Designing a nanobody against alpha-ribazole phosphatase

The target is alpha-ribazole phosphatase from Myroides, possibly one domain of the full protein. The site spans helices and loops, mixing aromatic, aliphatic and charged side chains.

Target sequence: MRHTAVDVPTGVCYGQTDVPLLNGYTDEIKITKQRIPNDIDAIFSSPLRRCTFIAEEFNQFYSTDDRLLEMDFGAWEMQPWDEISKQSFDNWMSDIVNTSPPYGENLMTVQQRVTSFLDELRQQKYNKVLLITHGGPMRCMWNYLLNTPLENTFKIPVGYGEVLHFNLGETKKDDYIVEKM

Starting nanobody: DVQLVESGGGLVQPGGSLRLSCAASGRTSSIAVMGWFRQAPGKEREFVVAINRGGYTKDAVSLEGRFTISRDNAKNTVYLQINSLRPEDTAVYYCASAELDLDFGYDSRRLYDYWGQGTLVTVSS

Predicted complex (target, then binder):
Amino acid sequence: MRHTAVDVPTGVCYGQTDVPLLNGYTDEIKITKQRIPNDIDAIFSSPLRRCTFIAEEFNQFYSTDDRLLEMDFGAWEMQPWDEISKQSFDNWMSDIVNTSPPYGENLMTVQQRVTSFLDELRQQKYNKVLLITHGGPMRCMWNYLLNTPLENTFKIPVGYGEVLHFNLGETKKDDYIVEKM
Amino acid sequence: DVQLVESGGGLVQPGGSLRLSCAASGRTSSIAVMGWFRQAPGKEREFVVAINRGGYTKDAVSLEGRFTISRDNAKNTVYLQINSLRPEDTAVYYCASAELDLDFGYDSRRLYDYWGQGTLVTVSS
């Protein structure tokens, strides 16, 4: 599940900066909870407050895991996109898989930590697990499940409050997508 | 290449509504995102709203939900519904398209590869 909309000025870059949710998020989460099964065995959340505040709405124990964090945009965090140097932005856009913002993460690093989390989760004896995370990690989960090239990651739409229902089988070849809500 | 043509601008009263259209032509299969920007006199061009192929939308929080985007995929056209018009909404409204679906960048002019010539909206005082 991706967290709901955030209270950040339009055109501002954020990733691992701990930005707040918009007012009224509790009403939005009520709608999203209708899409989520009642019998959740475990909840894992990104440690950022925009995810943990949503995890708290489920009224059961949850764990945080840093592998569920959004991409770190490093020195670009909290700057307007249009104030970042055009050369730096264009260089990054030409190879977002292998190029990172200054002191940030590239997409390969985000994919590797999400893959590590899901590989570990597959070995657990849970029946139903809720993951509360961000748009970047959810796109990496699509790549994990369908073995898609990282260059295609941002062709996958992920909305605020979106739920991706998927099955982790005994091995990756047994994985499948149930529903994108 | 993609060509974008805006229409539907004009003079309106405060509190009124207006619907703008943006028709895309040329290499329309390459379009992943379409967006609306506006430029008031003496100001920078600012983000209004965008939509991707899947129907996901992002709007400028400062516009308080008065601006709604929709699309007609059969016509390669997006619409901007502007409600509760205010004098400060007076601007040239630009349609834009992008080949990359980078939702964190929808509100950045730098994401967009092609731009229309704009349509003027004037809200009388």

Numbering runs sequentially along each chain, without an antibody numbering scheme. The structures and binding effects described here, however plausible, are computed predictions and have not been measured.

The starting binder meets the target mostly through its CDR3 loop, with further contacts from Tyr56 in CDR2 and Phe47 in the framework. Each candidate is built on and compared with the incumbent, the best design so far.

Q: Is predicted binding worse or better with the binder's glycine 105 to leucine mutation?

A: Better. Gly105, in CDR3, makes no steady target contact, whereas leucine packs against the target's Trp81 and Phe89. The binder's Arg109 also gains packing and a backbone hydrogen bond with target Asp82. A hydrophobic side chain probably helps by covering aromatic surface that glycine leaves bare. This candidate becomes the incumbent.

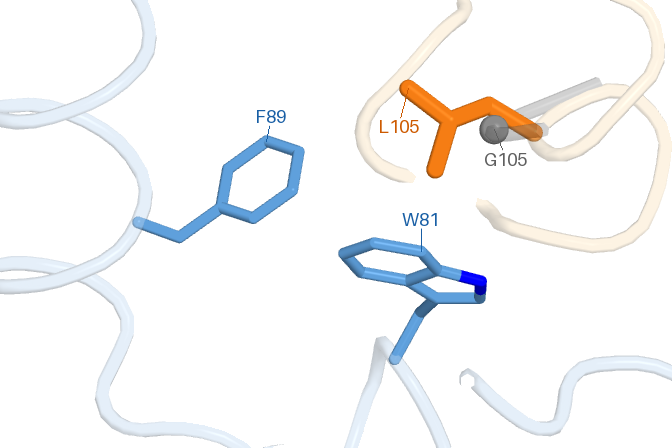
Glycine 105 to leucine beside target Trp81 and Phe89, with the old side chain gray, the new one orange and target residues blue. Each close-up shows one of several predicted models, with close polar atoms joined by dashes; the discussion ignores those that don't recur across predictions.

Q: In CDR3, do aspartate 103 to glutamate, arginine 109 to glutamate and arginine 110 to leucine together help or hurt predicted binding?

A: They hurt badly. Position 103 trades a salt bridge with target Arg2 for one with Arg139. Glu109 puts a negative charge beside target Asp82, formerly its position's salt-bridge partner. Leu110 packs on target Trp81 and Phe89 but cannot reproduce arginine's hydrogen bonds to the backbone of Trp81, Asp82, Ile84 and Ser85. Repulsion and lost hydrogen bonds could both contribute. The incumbent stays.

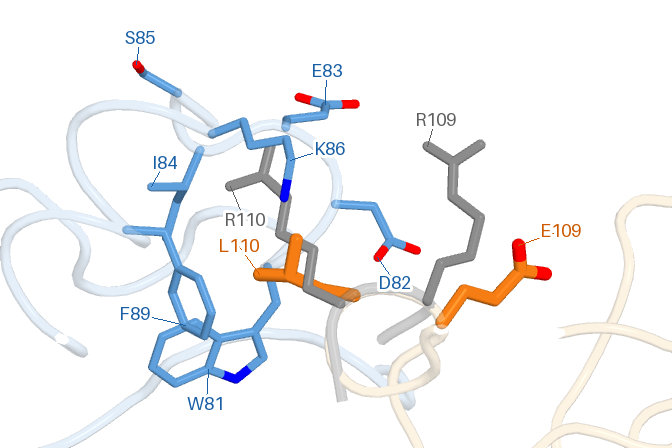
Arginine 110 to leucine and arginine 109 to glutamate, with the target stretch from Trp81 to Lys86 and Phe89.

Q: Is arginine 109 to lysine predicted to strengthen or weaken binding?

A: Neither; predicted binding stays about the same. Lysine keeps the packing and backbone hydrogen bond with target Asp82 but loses the salt bridge, which therefore seems dispensable while the position remains positive. The mutation is not adopted here.

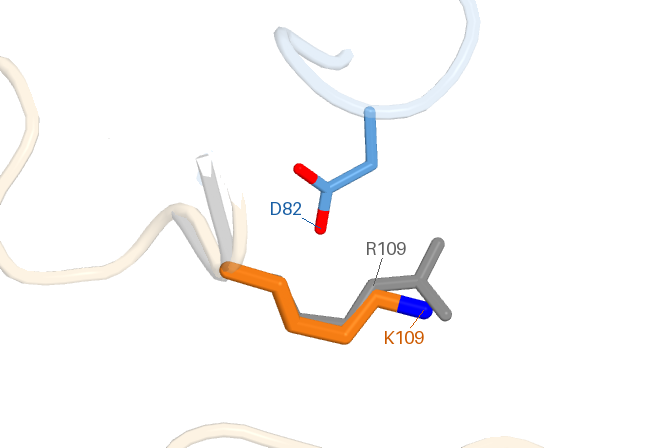
Arginine 109 to lysine beside target Asp82.

Q: Could you tell me whether phenylalanine 104 to leucine loses or gains predicted affinity relative to the incumbent?

A: Neither gain nor loss. Leucine at this CDR3 position still packs against target Trp81 and keeps the backbone hydrogen bond to it, though contact with Phe154 disappears. A smaller hydrophobic group apparently suffices. The incumbent keeps Phe104.

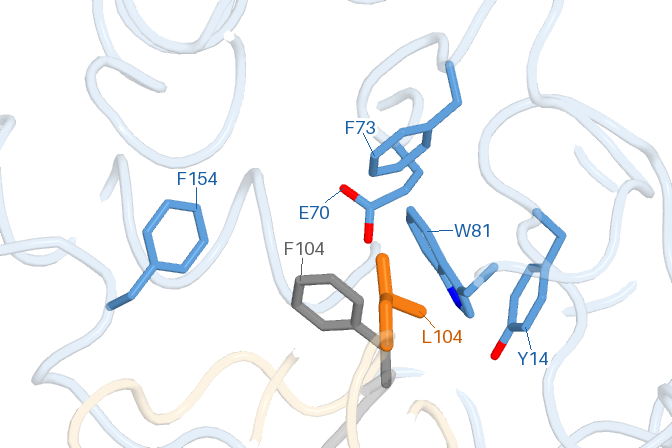
Phenylalanine 104 to leucine among target Tyr14, Glu70, Phe73, Trp81 and Phe154.

Q: Would lysine 58 to arginine, aspartate 107 to glutamate and arginine 109 to lysine likely compromise the binder's hold?

A: Unlikely; the hold is predicted to tighten. In CDR2, Lys58 has no steady contact, while Arg58 packs on target Tyr160, albeit near the like-charged Arg2. In CDR3, Glu107 keeps the packing on target Thr10 and the hydrogen bond to Gly11's backbone, but no longer packs on Gly11. Lys109 again gives up the Asp82 salt bridge. Since it is neutral alone, the gain may come from the other mutations, but neither is isolated. All three pass into the new incumbent.

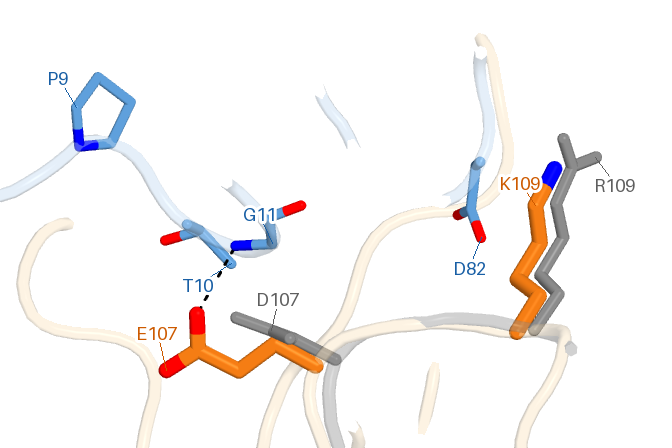
Aspartate 107 to glutamate and arginine 109 to lysine, with target Pro9, Thr10, Gly11 and Asp82.

Q: Claim: the incumbent and a candidate with tyrosine 56 to isoleucine, phenylalanine 104 to leucine and serine 108 to lysine are predicted to bind about equally. True or false?

A: False; predicted binding is far worse, and the candidate cannot be placed reliably on the target. In the incumbent, Tyr56 rests on target Gly159, Phe104 meets Trp81, Trp92 and Phe154, and Ser108 packs on Trp81 while hydrogen-bonding to Asp82. Leu104 is tolerated alone in the earlier design, so suspicion falls on losing the tyrosine ring or crowding serine's place with lysine. None is kept.

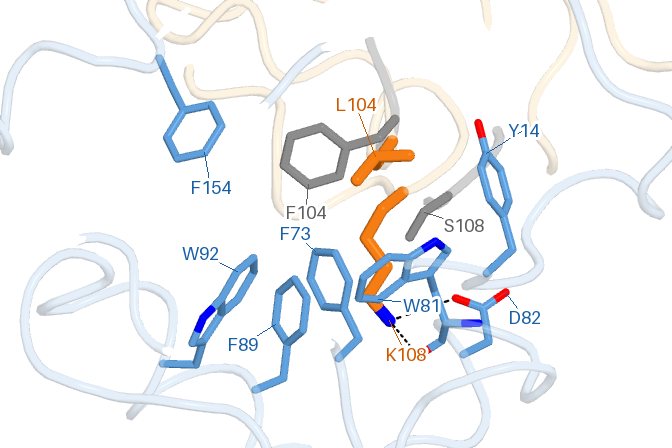
Phenylalanine 104 to leucine and serine 108 to lysine, with target residues including Trp81, Asp82, Trp92 and Phe154.

Q: Is modelled binding worse or better with aspartate 101 to phenylalanine, leucine 105 to asparagine and arginine 110 to lysine?

A: Much worse, with no dependable bound arrangement to inspect. In the incumbent's CDR3, Asp101 only grazes the target, Leu105 packs on target Trp81, Phe89 and Met93, and Arg110 hydrogen-bonds to the target backbone. Polar asparagine may suit that hydrophobic patch poorly, but the three effects cannot be separated. The incumbent stands.

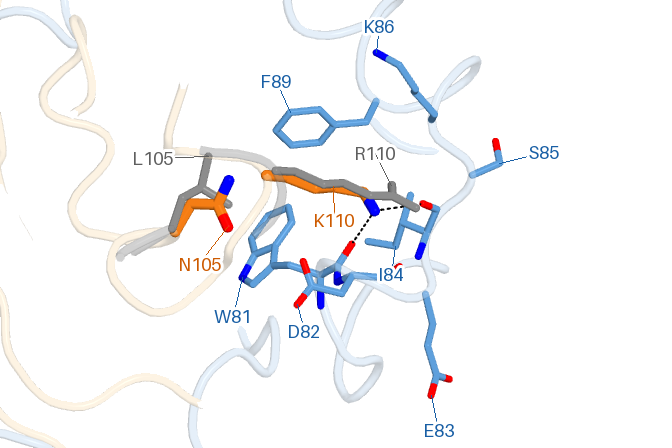
Arginine 110 to lysine and leucine 105 to asparagine, with target Trp81 through Lys86 and Phe89.

Q: Does arginine 110 to valine help or hurt in the prediction?

A: It hurts severely. Arginine hydrogen-bonds to the backbone of target Trp81, Asp82 and Ile84 and packs along Asp82, Lys86 and Phe89. Valine retains only a backbone hydrogen bond with Asp82 and packing on Phe89. The binder's Leu105 also loses target Met93, and Ser108 loses its hydrogen bond to Asp82. Arginine's reach and hydrogen-bond donors seem to steady this part of the loop, and it stays.

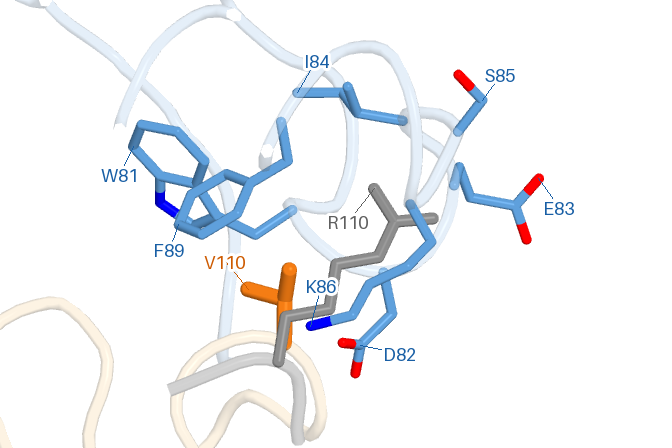
Arginine 110 to valine, with target Trp81 through Lys86 and Phe89.

Q: Is glycine 54 to alanine expected to strengthen or weaken binding?

A: Neither; predicted binding is about the same. This CDR2 position makes no steady target contact before or after, so the added methyl group presumably has nothing to grip. Glycine remains.

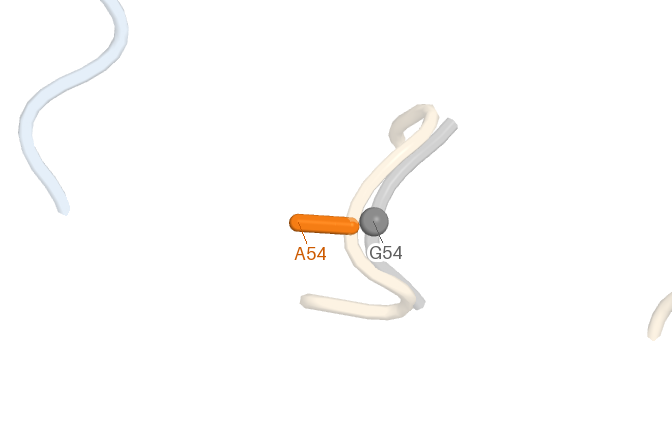
Glycine 54 to alanine, with no target residue near enough to draw.

Q: Please tell me, does alanine 32 to phenylalanine lose or gain predicted affinity?

A: Neither. Even a large aromatic ring at this CDR1 position finds no lasting contact with the target, just as alanine finds none. The incumbent is unchanged.

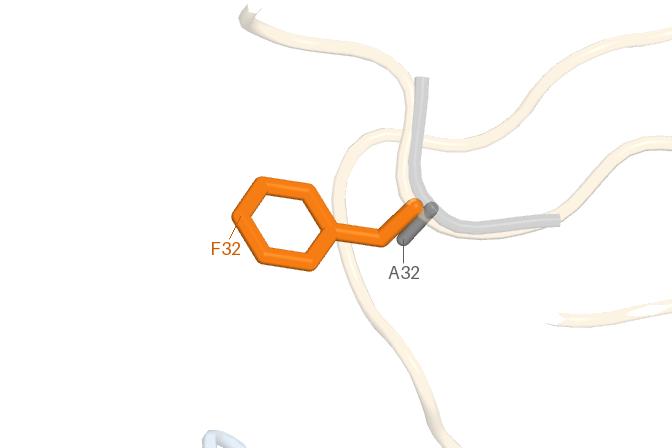
Alanine 32 to phenylalanine, with no target residue close enough to show.

Q: Would aspartate 101 to glutamate, serine 108 to glycine and arginine 110 to lysine likely compromise the hold?

A: Yes, the predicted hold is far weaker. Glu101 gains packing on target Phe154, Lys155 and Pro157, but Gly108 gives up serine's packing on Trp81 and hydrogen bond to Asp82. Lys110 keeps the hydrogen bonds to the target backbone while losing Lys86, and binder Leu105 loses target Met93. Preserving those backbone bonds is evidently not enough, though no single mutation can be blamed. The candidate is dropped.

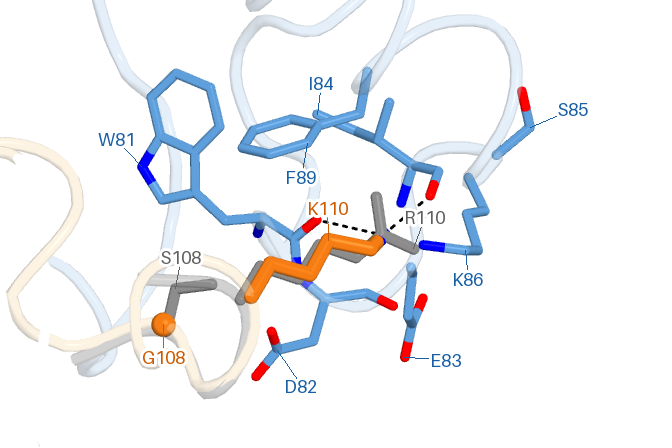
Arginine 110 to lysine and serine 108 to glycine, with target Trp81 through Lys86 and Phe89.

Q: Claim: the leucine 105 to glutamate candidate and the incumbent have about equal predicted binding. True or false?

A: False; the candidate is predicted to bind far worse. Glutamate still lies against target Trp81 and Phe89 but loses Met93. The likely cost is pulling a charged group out of water and onto a hydrophobic surface, so similar contacts can conceal unsuitable chemistry. Leu105 stays.

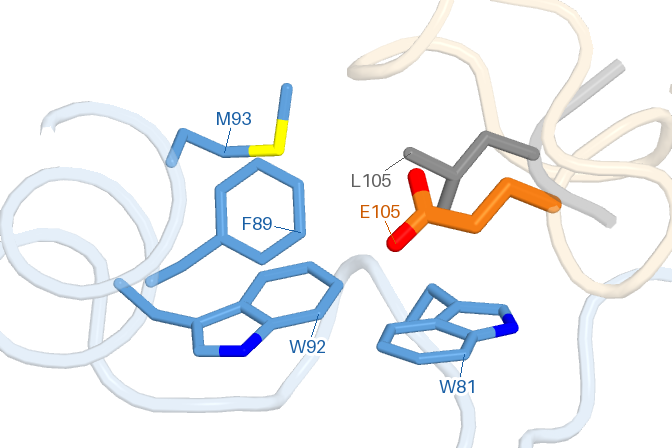
Leucine 105 to glutamate among target Trp81, Phe89, Trp92 and Met93.

Q: Is predicted binding worse or better with aspartate 103 to glycine?

A: Worse. Aspartate forms salt bridges with target Arg2 and Arg139, whereas glycine merely brushes Arg139. Binder Asp101 picks up target Pro157, while Leu105 loses Met93. The missing charge pairing probably explains the decline, perhaps along with a more flexible loop. Asp103 is retained.

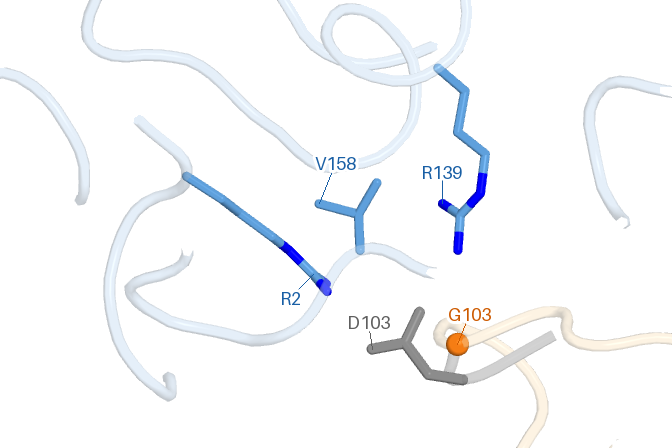
Aspartate 103 to glycine near target Arg2, Arg139 and Val158.

Q: Do tyrosine 56 to arginine, leucine 105 to valine and arginine 110 to serine help or hurt modelled binding?

A: They hurt greatly, and the binder shifts on the target. Arg56 sits near the like-charged target Lys180, replacing tyrosine's packing on Gly159. The shorter Val105 has no steady contact with leucine's hydrophobic patch, and Ser110 reaches only Asp82 of arginine's partners. Binder Phe104 and Leu111 now touch target Phe89, but Arg58 loses Tyr160 and framework Val61 loses Leu22. Any of the mutations could contribute, and none is kept.

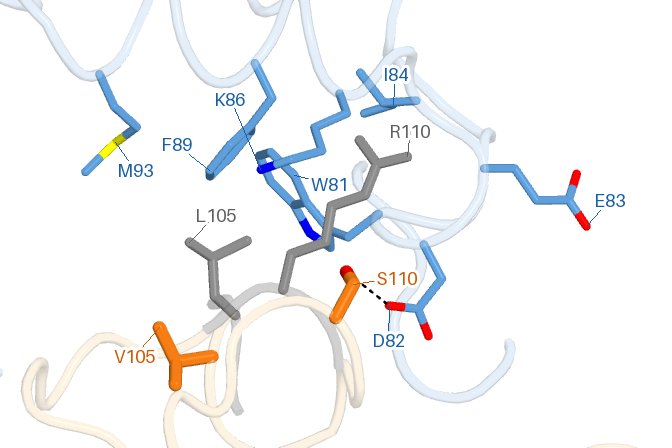
Arginine 110 to serine and leucine 105 to valine, with target residues including Trp81, Asp82, Phe89 and Met93.

Q: Are arginine 58 to lysine, leucine 102 to methionine and lysine 109 to arginine predicted to strengthen or weaken binding?

A: Neither; the prediction hardly moves. Lys58 keeps the packing on target Tyr160 without sitting close to Arg2. In CDR3, Met102 adds target Ile96 to leucine's contacts with Met93 and Phe154, and Arg109 restores the Asp82 salt bridge. These swaps preserve each position's character, which may explain the tolerance, although their effects could cancel. The incumbent stays.

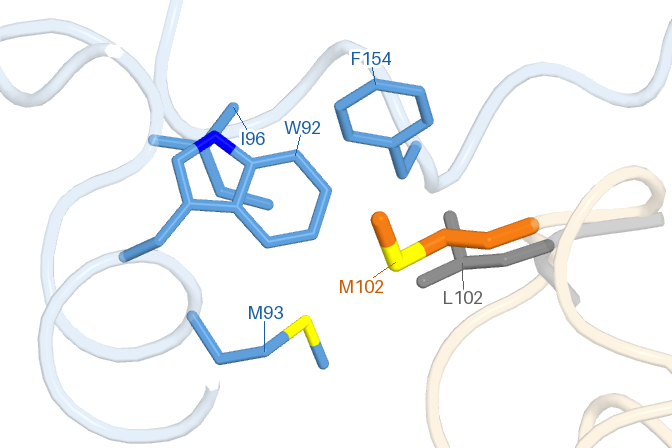
Leucine 102 to methionine among target Trp92, Met93, Ile96 and Phe154.

Q: Could you say whether glutamate 99 to leucine loses or gains computed affinity?

A: Neither gain nor loss. Although position 99 belongs to CDR3, neither side chain makes steady target contact, which probably explains why removing the charge matters little. Glu99 remains.

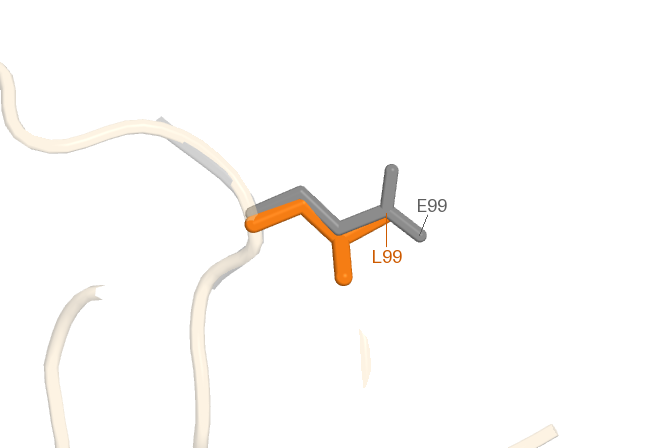
Glutamate 99 to leucine, with no target residue near enough to appear.

Q: Would leucine 100 to proline, aspartate 101 to alanine and arginine 110 to phenylalanine likely compromise the hold?

A: Yes, the modelled hold weakens greatly. Leu100 only skims target Met93, while Pro100 packs on Lys155; position 101 remains marginal. Phe110 keeps the packing on target Asp82, Lys86 and Phe89 but loses arginine's hydrogen bonds. Binder Leu102 loses target Met93 and Phe104 loses Phe154, despite new contacts from positions 58, 60 and 61. The missing hydrogen bonds and a loop reshaped by proline are both plausible causes. The incumbent is retained.

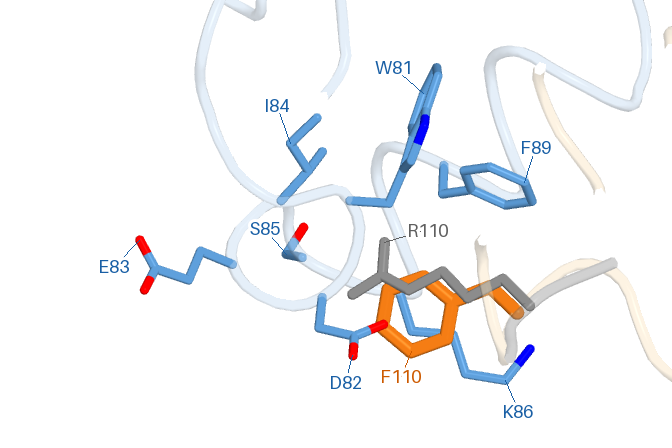
Arginine 110 to phenylalanine, with target Trp81 through Lys86 and Phe89.

The best design overall carries lysine 58 to arginine, glycine 105 to leucine, aspartate 107 to glutamate and arginine 109 to lysine. It is predicted to bind far better than the starting nanobody, with moderate confidence in the modelled interface.

Final sequence: DVQLVESGGGLVQPGGSLRLSCAASGRTSSIAVMGWFRQAPGKEREFVVAINRGGYTRDAVSLEGRFTISRDNAKNTVYLQINSLRPEDTAVYYCASAELDLDFLYESKRLYDYWGQGTLVTVSS

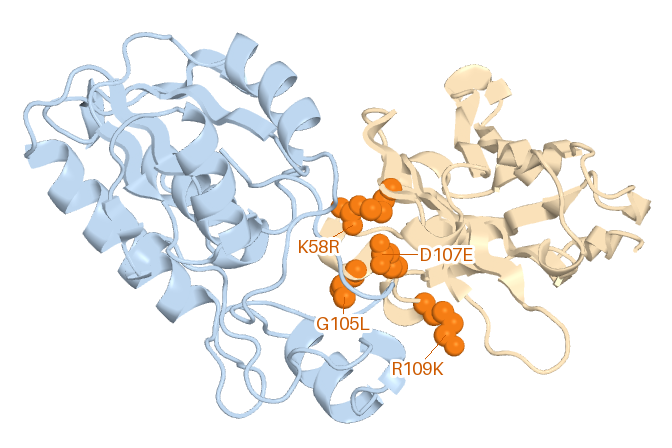
The whole final complex, with the target pale blue, the binder pale orange and side chains that differ from the start as orange spheres.

The predictions favor a binder whose CDR3 combines hydrophobic packing with well-placed polar groups. They favor leucine at binder position 105 against target Trp81, Phe89 and Met93, aspartate at 103 between target Arg2 and Arg139, and arginine at 110 to bond with the target backbone from Trp81 to Ile84. Hydrophobic side chains fit at 102 and 104, with some freedom of shape, and either lysine or arginine fits at 109 beside target Asp82. Tyr56, Arg58, Glu107 and Ser108 belong to the favored design, though their individual contributions are unresolved.

The predictions argue against a negative charge at 105, removing the acid at 103 and replacing Arg110. Every candidate lacking that arginine fares far worse, although only valine is tested alone. They give little reason to alter positions 32, 54 and 99, which make no steady contact with the target.